Target, a CATRA-associated small protein domain from Lentzea: MVTIDPELVRDVAEKIQWFVDGRRTPNVWQRFDSALTAVGAAHGANDAAAMEQVLYELELLSRRVAEKQGQESAEEPPPKVRDRANELVHTLLPDDEQDE

Starting nanobody, numbered sequentially along the chain rather than by an antibody scheme: EVQLVESGGGLVEAGGSLRLSCVASGLIFGILSMAWFRQVPGQEREFVSHIRLFGTTTYYADSVKGRFTISRDNAKNAMYLQMNELKPDDTAVYYCAARSQSYRDYTNPEKYEFWGQGTQVTVSS

Predicted starting complex, target first:
Amino acid sequence: MVTIDPELVRDVAEKIQWFVDGRRTPNVWQRFDSALTAVGAAHGANDAAAMEQVLYELELLSRRVAEKQGQESAEEPPPKVRDRANELVHTLLPDDEQDE
Amino acid sequence: EVQLVESGGGLVEAGGSLRLSCVASGLIFGILSMAWFRQVPGQEREFVSHIRLFGTTTYYADSVKGRFTISRDNAKNAMYLQMNELKPDDTAVYYCAARSQSYRDYTNPEKYEFWGQGTQVTVSS
Repeated sequence: MVTIDPELVRDVAEKIQWFVDGRRTPNVWQRFDSALTAVGAAHGANDAAAMEQVLYELELLSRRVAEKQGQESAEEPPPKVRDRANELVHTLLPDDEQDE
Repeated sequence: EVQLVESGGGLVEAGGSLRLSCVASGLIFGILSMAWFRQVPGQEREFVSHIRLFGTTTYYADSVKGRFTISRDNAKNAMYLQMNELKPDDTAVYYCAARSQSYRDYTNPEKYEFWGQGTQVTVSS
């Protein structure tokens, strides 16, 4: 049973993927990691309002990252953050062609 | 500052095809969802198609489903609209639009932050 709009869930998953596909400052990774926790909680609770709020925060963060691209000491995602993000995306967007 | 530039419009006979392009500058294209709208003089802008960040999900107005295909190439900062089986009713100025919020009200032009200047498509019978 789906109670959160699938389009909202897909937007969140796509923003998560955008973050991990690039290099970001440690401060951005810290904020992103906190957002991942909030996404997991909102998803587990079927809380559409919380999911919308987290998407809003991710959008603001991504805009700030794009606007500051010439001022950053950017790094690849910390391995723990990458693992959490990838697992969460998989949970949010289950793949019918999933390989094991 | 984001700037969007459309191209590919023109005159075509009914049943023909055109491909519209929209090239973005000044912003990381990959954080934007994108759309095409069209407008006939004296009327409000009409939703045509929308594409999400990675091109995995696309949406179409009922009037163009099956005839138009939206796509994007993030490496080239470009979005496209392939228009097949064109009809005189498709005659309009076509606008490229972009927004950072991608999930709600994607058919509402007021939710889009950035707009191109438009390209004329004219379909003759």

The site lay mostly on two helical stretches of the target. One ran from E7 to D21 and set the acidic E7, D11 and E14 among R10, K15 and the aromatic W18. The other ran from E52 to E67 and included Y56, E59, R63 and A66. The starting nanobody could not be placed on the target with confidence. All structures and binding effects described here came from computation, not experiment.

## Mutant 1: S33→Q

S33→Q, in CDR1, was a predicted gain for binding. The nanobody now took up a defined pose, with Q33 hydrogen-bonded to the target's D11. Glutamine reaches farther than serine, and its amide is a good donor for a carboxylate, which may have helped anchor the loop. This mutant became the working design.

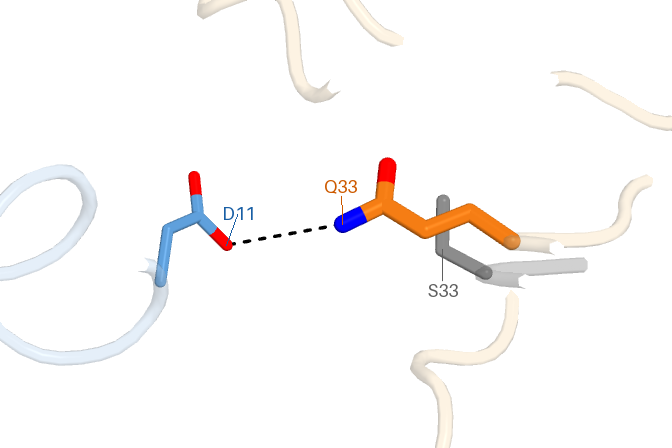
S33→Q beside the target's D11, with the old side chain in gray, the new one in orange and target residues in blue. Throughout, dashed lines are the polar contacts of just the one model drawn; the description keeps to bonds found in a majority of the models.

## Mutant 2: L27→I

Following L27→I, predicted binding was reduced. The CDR1 leucine had only brushed the target's A66, E67 and Q69, yet with isoleucine the model no longer found a reliable pose. Such light contacts hardly explained the loss, though branching closer to the backbone may have disturbed the loop. L27 stayed.

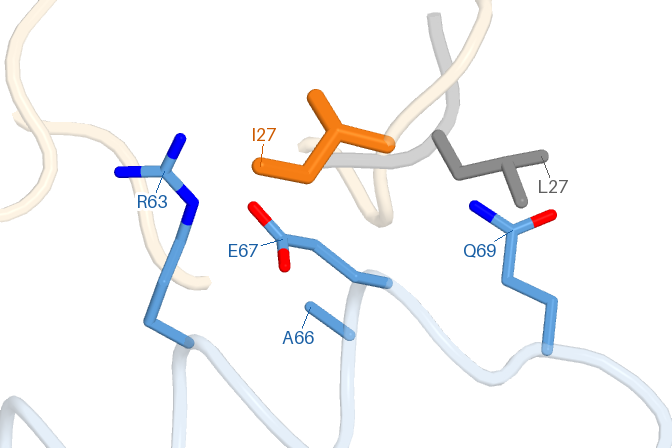
L27→I with the target's R63, A66, E67 and Q69.

## Mutant 3: T57→S

What T57→S did, basically, was leave modelled binding as it was. In CDR2, threonine had rested against the target's R10, while the smaller serine only grazed R10 and E14. The binder's R52 also lost its salt bridge to E14. Neither contact appeared decisive, and the mutation was not kept.

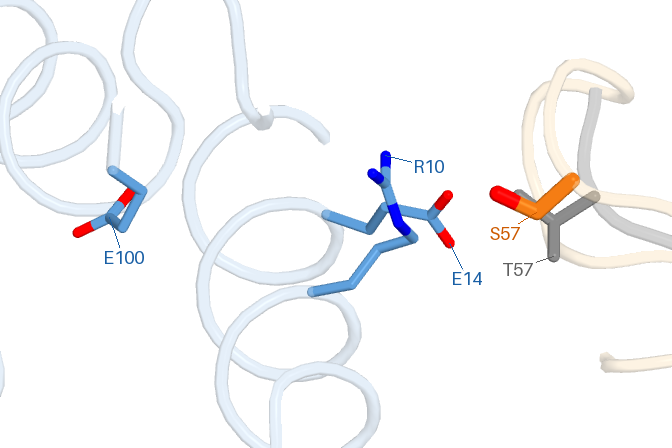
T57→S near the target's R10 and E14.

## Mutant 4: L53→F

With L53→F, affinity for the target was expected to decrease. This CDR2 leucine had sat just within reach of the target's E14 and K15, and phenylalanine left the complex without a dependable pose. A rigid ring may have been too bulky for the space. The working design was unchanged.

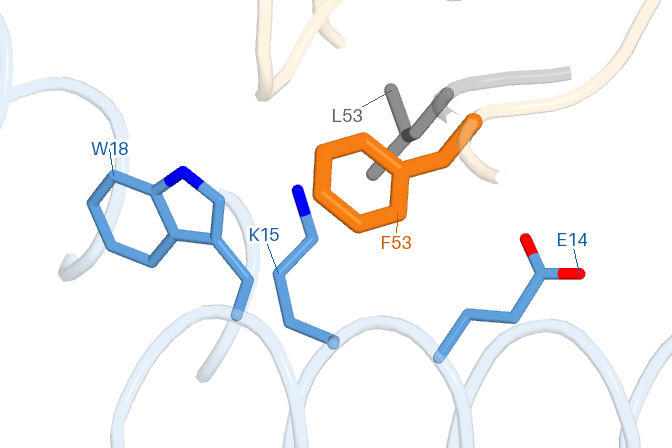
L53→F with the target's E14, K15 and W18.

## Mutant 5: T57→D

T57→D was binding-neutral in the prediction. Aspartate replaced threonine's packing against the target's R10 with a salt bridge, but also brought a negative charge close to the target's E14. Attraction and repulsion plausibly cancelled, a common hazard where opposite charges sit side by side. Threonine was retained.

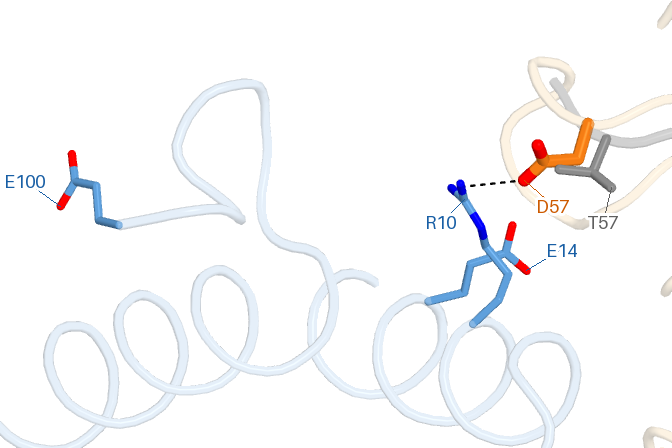
T57→D near the target's R10 and E14.

## Mutant 6: L53→I

Following L53→I, computed binding was enhanced. Where leucine had made only glancing contact with the target's E14 and K15, isoleucine packed against E14 and W18. The two side chains are the same size, so shape was the likely cause, with the shifted branch presenting more hydrocarbon to the tryptophan. I53 joined Q33 in the working design.

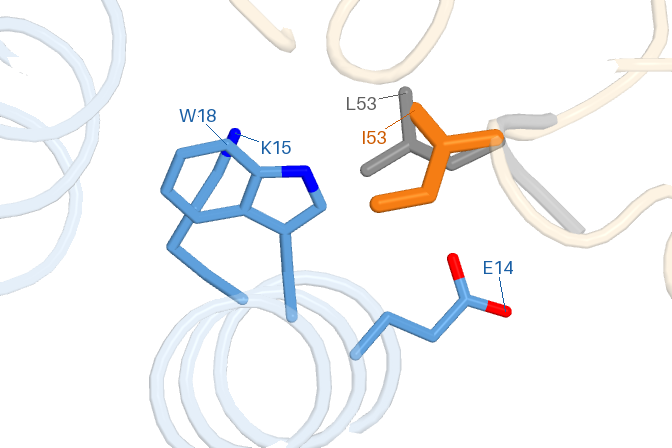
L53→I with the target's E14, K15 and W18.

## Mutant 7: G30→R

The predicted effect of G30→R was to reduce binding. Arginine at this CDR1 position skimmed the target's W18 just as glycine had, so its length bought no new contact. Elsewhere, the binder's R104 switched its salt bridge from the target's D11 to D5. The contacts gave no clear cause, though the loop may have needed glycine's flexibility. G30 stayed.

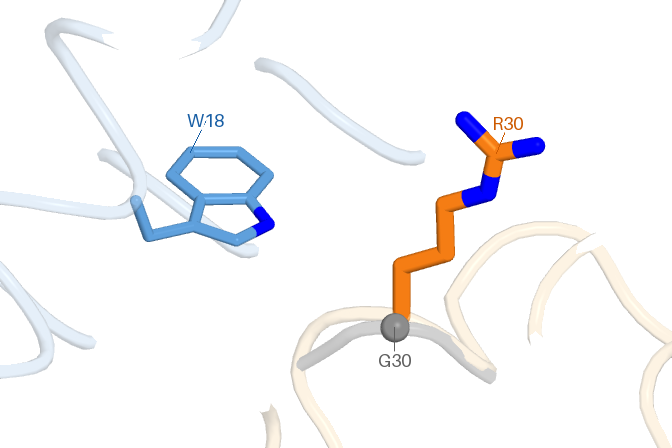
G30→R near the target's W18.

## Mutant 8: S102→L

With S102→L, predicted affinity fell sharply. This CDR3 serine had packed against the target's D11 and hydrogen-bonded to its E59 through both side chain and backbone. With leucine, no trustworthy pose remained. A small hydroxyl suits a spot between carboxylates, whereas leucine probably crowded them and offered no side-chain donor in return. The mutation was discarded.

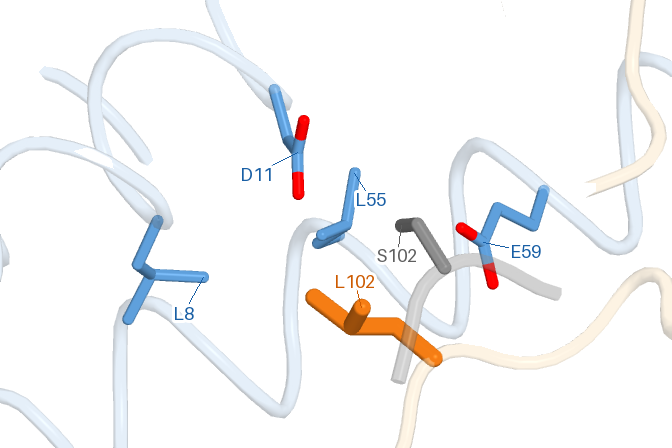
S102→L among the target's L8, D11, L55 and E59.

## Mutant 9: K111→Y

K111→Y was a gain for modelled binding, although neither residue at this CDR3 position made steady contact with the target. The binder's R104 left the target's L8 and D11 and formed a salt bridge with D5. A similar switch had accompanied the loss with G30→R, so it was a poor explanation on its own. Tyrosine may have acted indirectly, through the shape of the loop. Y111 entered the working design.

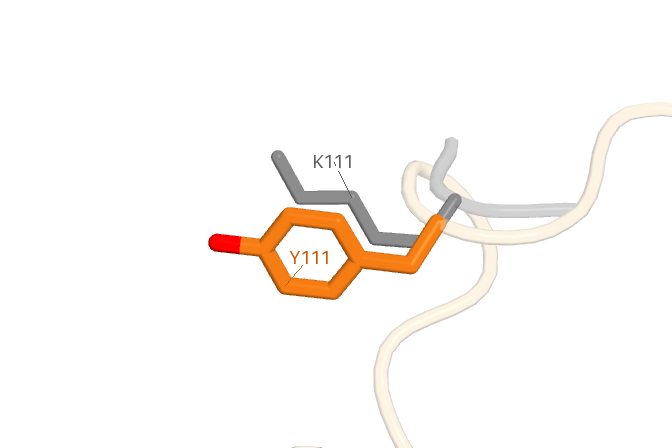
K111→Y, with no target residue close enough to be drawn.

## Mutant 10: I28→L

Following I28→L, predicted binding was essentially unaltered. In CDR1, isoleucine had packed on the target's A66 and E67, and leucine leaned on R63 instead. The binder's Y103 also took over from R104 at the target's D5 and picked up contact with L8. These looked like even trades, and I28 was kept.

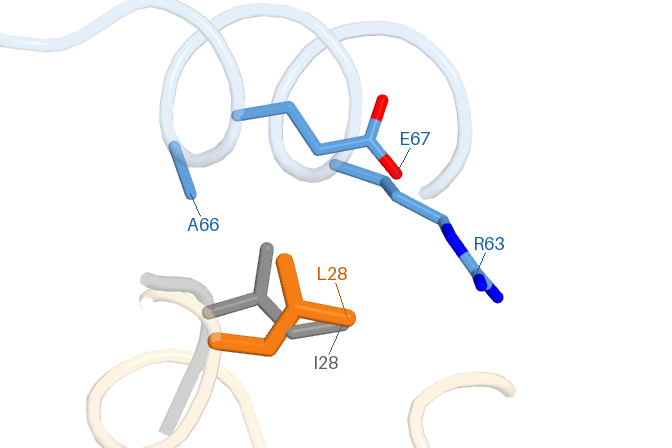
I28→L with the target's R63, A66 and E67.

## Mutant 11: I28→E

I28→E basically left computed binding where it was. Glutamate gave up the target's E67, but packed on W18 and A66, hydrogen-bonded to W18 and made a backbone-to-backbone hydrogen bond with A66. The binder's L27 and I31 also settled against A66. Meanwhile, its I53 lost W18, and Y103 again replaced R104 at the target's D5. The gains seemed only to offset the losses, and the mutation was not adopted.

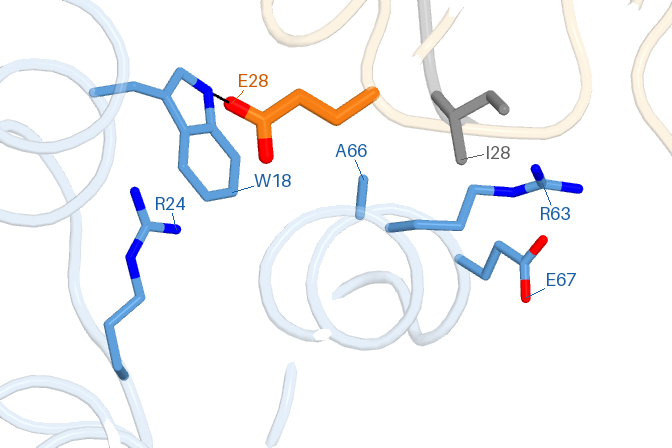
I28→E with the target's W18, R63, A66 and E67.

## Mutant 12: R52→G

With R52→G, affinity was expected to drop steeply. This CDR2 arginine had formed salt bridges with the target's E7, D11 and E14 and packed along R10 and E14, despite sharing R10's charge. Glycine scarcely reached E14. The binder's Y59 also lost its hydrogen bond to E7, and a new one from S102 to the target's D11 did not compensate. The acidic cluster evidently favored a long, positive partner, so R52 stayed.

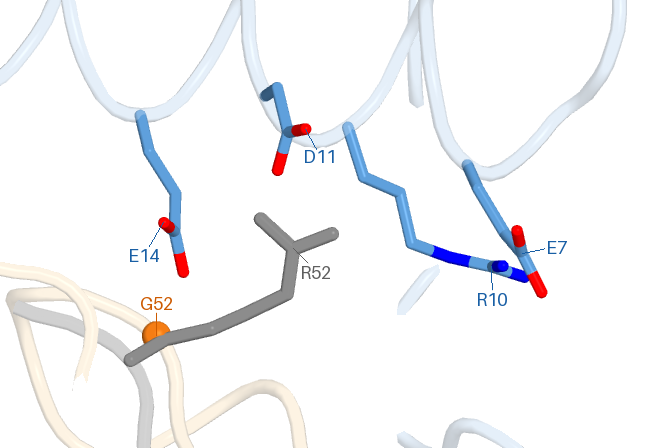
R52→G with the target's E7, R10, D11 and E14.

## Mutant 13: F54→T

F54→T was a predicted loss for binding. The CDR2 phenylalanine had lain across the target's E14, Q17 and W18. Threonine kept only E14, hydrogen-bonding to it through side chain and backbone, and the binder's I53 and T57 bonded to E14 too, while R104 let go of the target's D5. The added hydrogen bonds, which must compete with water, apparently could not replace a broad aromatic contact. F54 was retained.

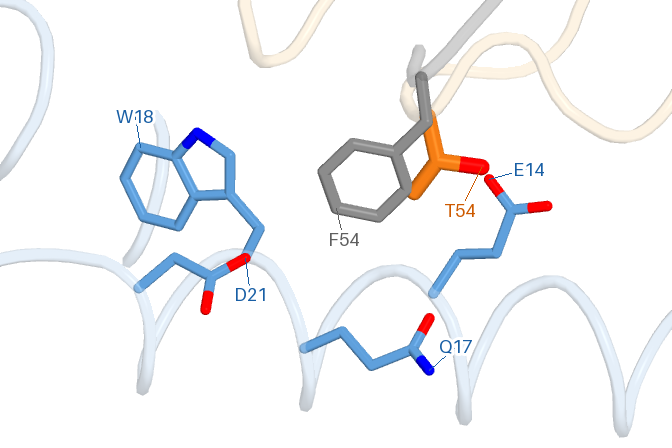
F54→T with the target's E14, Q17, W18 and D21.

## Mutant 14: I31→N

Following I31→N, modelled binding was weaker. In CDR1, isoleucine had nestled against the target's W18, S62 and R63. Asparagine held on to W18 and hydrogen-bonded to K15 and S62, but no longer packed on S62 or R63. Among other shifts, the binder's I28 lost the target's E67 and its Q101 lost Y56. Nonpolar packing again seemed worth more than added polar bonds, and I31 stayed.

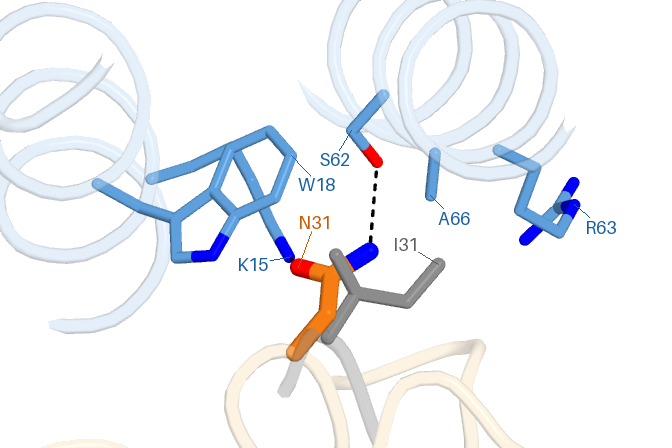
I31→N with the target's K15, W18, S62 and R63.

## Mutant 15: T57→M

T57→M made little difference to predicted binding. In the current working design, threonine only grazed the target's R10 and E14. The longer methionine packed on R10, while the binder's R104 lost its hold on the target's D5. With serine, aspartate and methionine all neutral, position 57 looked tolerant of both size and charge. The working design kept threonine.

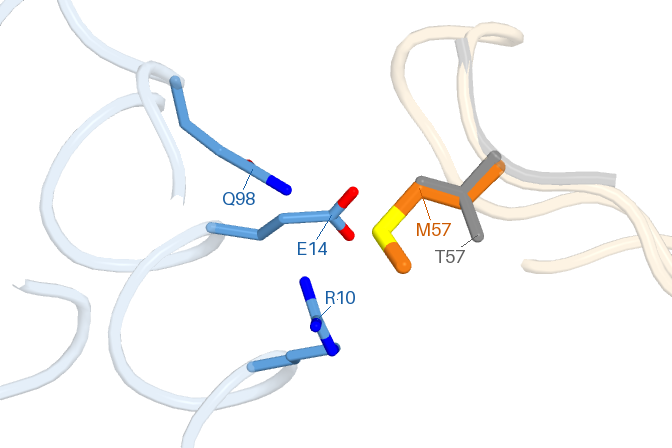
T57→M near the target's R10 and E14.

## Mutant 16: S100→N

With S100→N, computed affinity decreased greatly. Both side chains only brushed the target's E59 and R63, but the neighboring CDR3 residues changed. Q101 came off the target's Y56, and S102 lost its hydrogen bonds to E59. New contacts from the binder's Y103 to the target's E7, L8 and D11 did not make up for this. The larger residue probably pushed the loop out of position, and S100 was kept.

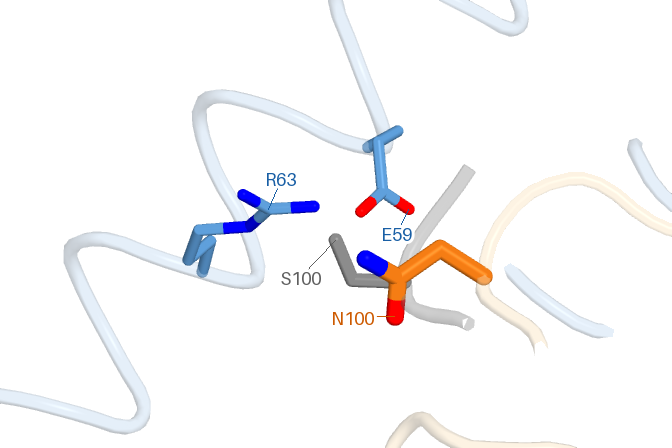
S100→N with the target's E59 and R63.

## Mutant 17: I53→Y

I53→Y was a large predicted loss for binding. Tyrosine packed on the target's E14 and K15, giving up the W18 contact that isoleucine had made. The binder's Q33 also lost its hydrogen bond to the target's D11, and I28 slipped off E67. Together with the phenylalanine result, this suggested that a ring here displaced the surrounding interface. I53 remained.

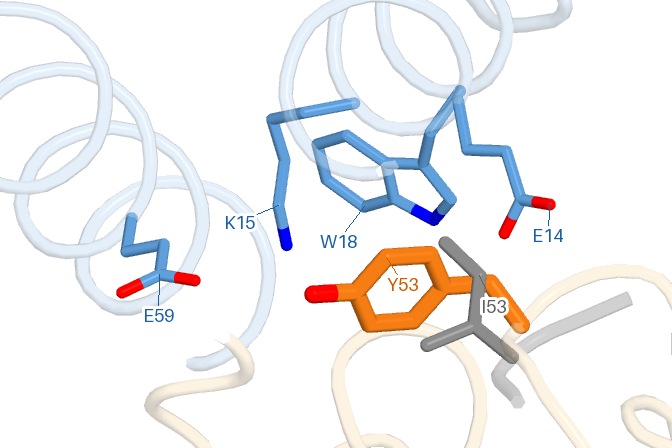
I53→Y with the target's E14, K15, W18 and E59.

## Mutant 18: I28→F

Following I28→F, predicted binding was reduced. Phenylalanine packed on the target's A66 and E67, as isoleucine had. The binder's Y103 replaced R104 at the target's D5, but that had also happened with the neutral leucine and glutamate mutants. The contacts therefore left the loss unexplained, though the position may take a chain more readily than a bulky ring. The mutation was dropped.

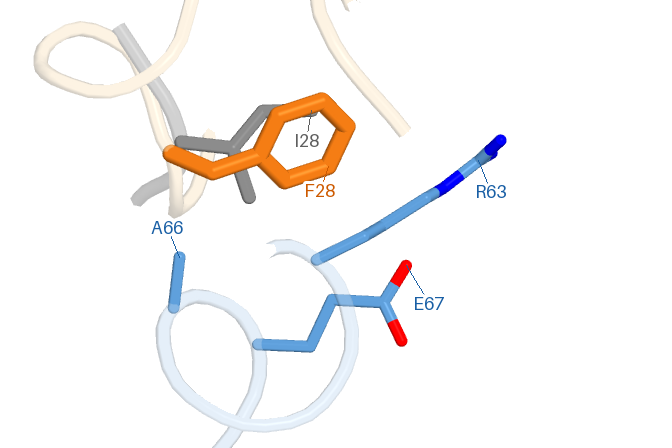
I28→F with the target's R63, A66 and E67.

## Mutant 19: Y59→R

What Y59→R did was boost modelled binding. The CDR2 tyrosine had packed against the target's E7 and hydrogen-bonded to it. Arginine made a salt bridge there instead, and the binder's T57 gained a hydrogen bond to the target's E14. These gains apparently outweighed the new arginine's closeness to the target's positive R10. R59 was carried into the working design.

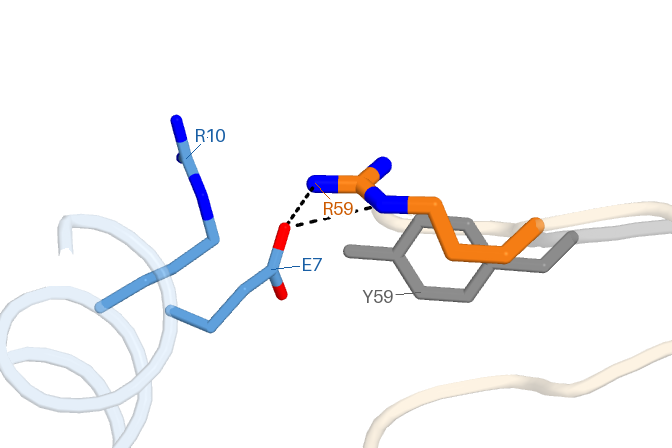
Y59→R with the target's E7 and R10.

## What the target wants

The best design combined S33→Q/L53→I/K111→Y/Y59→R. It had a confidently modelled interface and was predicted to bind far better than the starting nanobody.

Final sequence: EVQLVESGGGLVEAGGSLRLSCVASGLIFGILQMAWFRQVPGQEREFVSHIRIFGTTTRYADSVKGRFTISRDNAKNAMYLQMNELKPDDTAVYYCAARSQSYRDYTNPEYYEFWGQGTQVTVSS

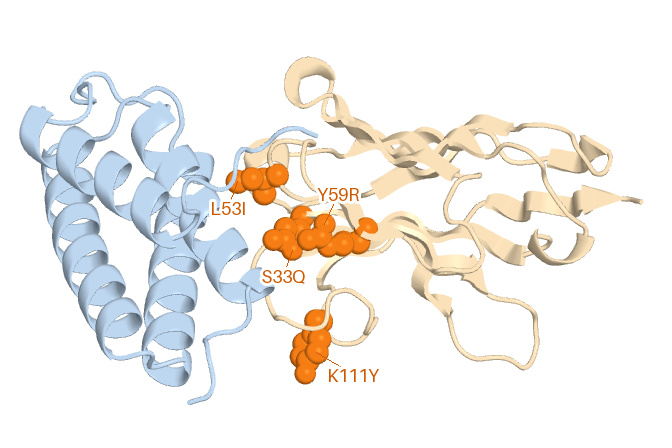
The final complex, with the target in pale blue, the binder in pale orange and the side chains that differ from the start as orange spheres.

At the target's acidic E7 and D11, the predictions favored long side chains that were positive or could donate hydrogen bonds. The binder's R52 paired with both, R59 with E7 and Q33 with D11. Around the target's W18 they favored nonpolar packing, with isoleucine at binder positions 31 and 53 and phenylalanine at 54. The binder's L27 and I28 extended that packing toward the target's A66, E67 and Q69.

In CDR3, the predictions favored small serines at 100 and 102, which in the final model hydrogen-bonded to the target's R63 and E59 respectively. Tyrosine was preferred to lysine at 111, away from the interface. The binder's Q101 packed on the target's Y56, and R104 and E113 formed salt bridges with its E52 and R63, though none of these three binder positions was tested by mutation.

Position 57 tolerated every substitution tried, and 28 accepted leucine or glutamate. The predictions argued against rings at 28 or 53, isoleucine at 27, arginine at 30, larger residues at 100 or 102, removing R52, and trading the packing at 31 or 54 for hydrogen bonds.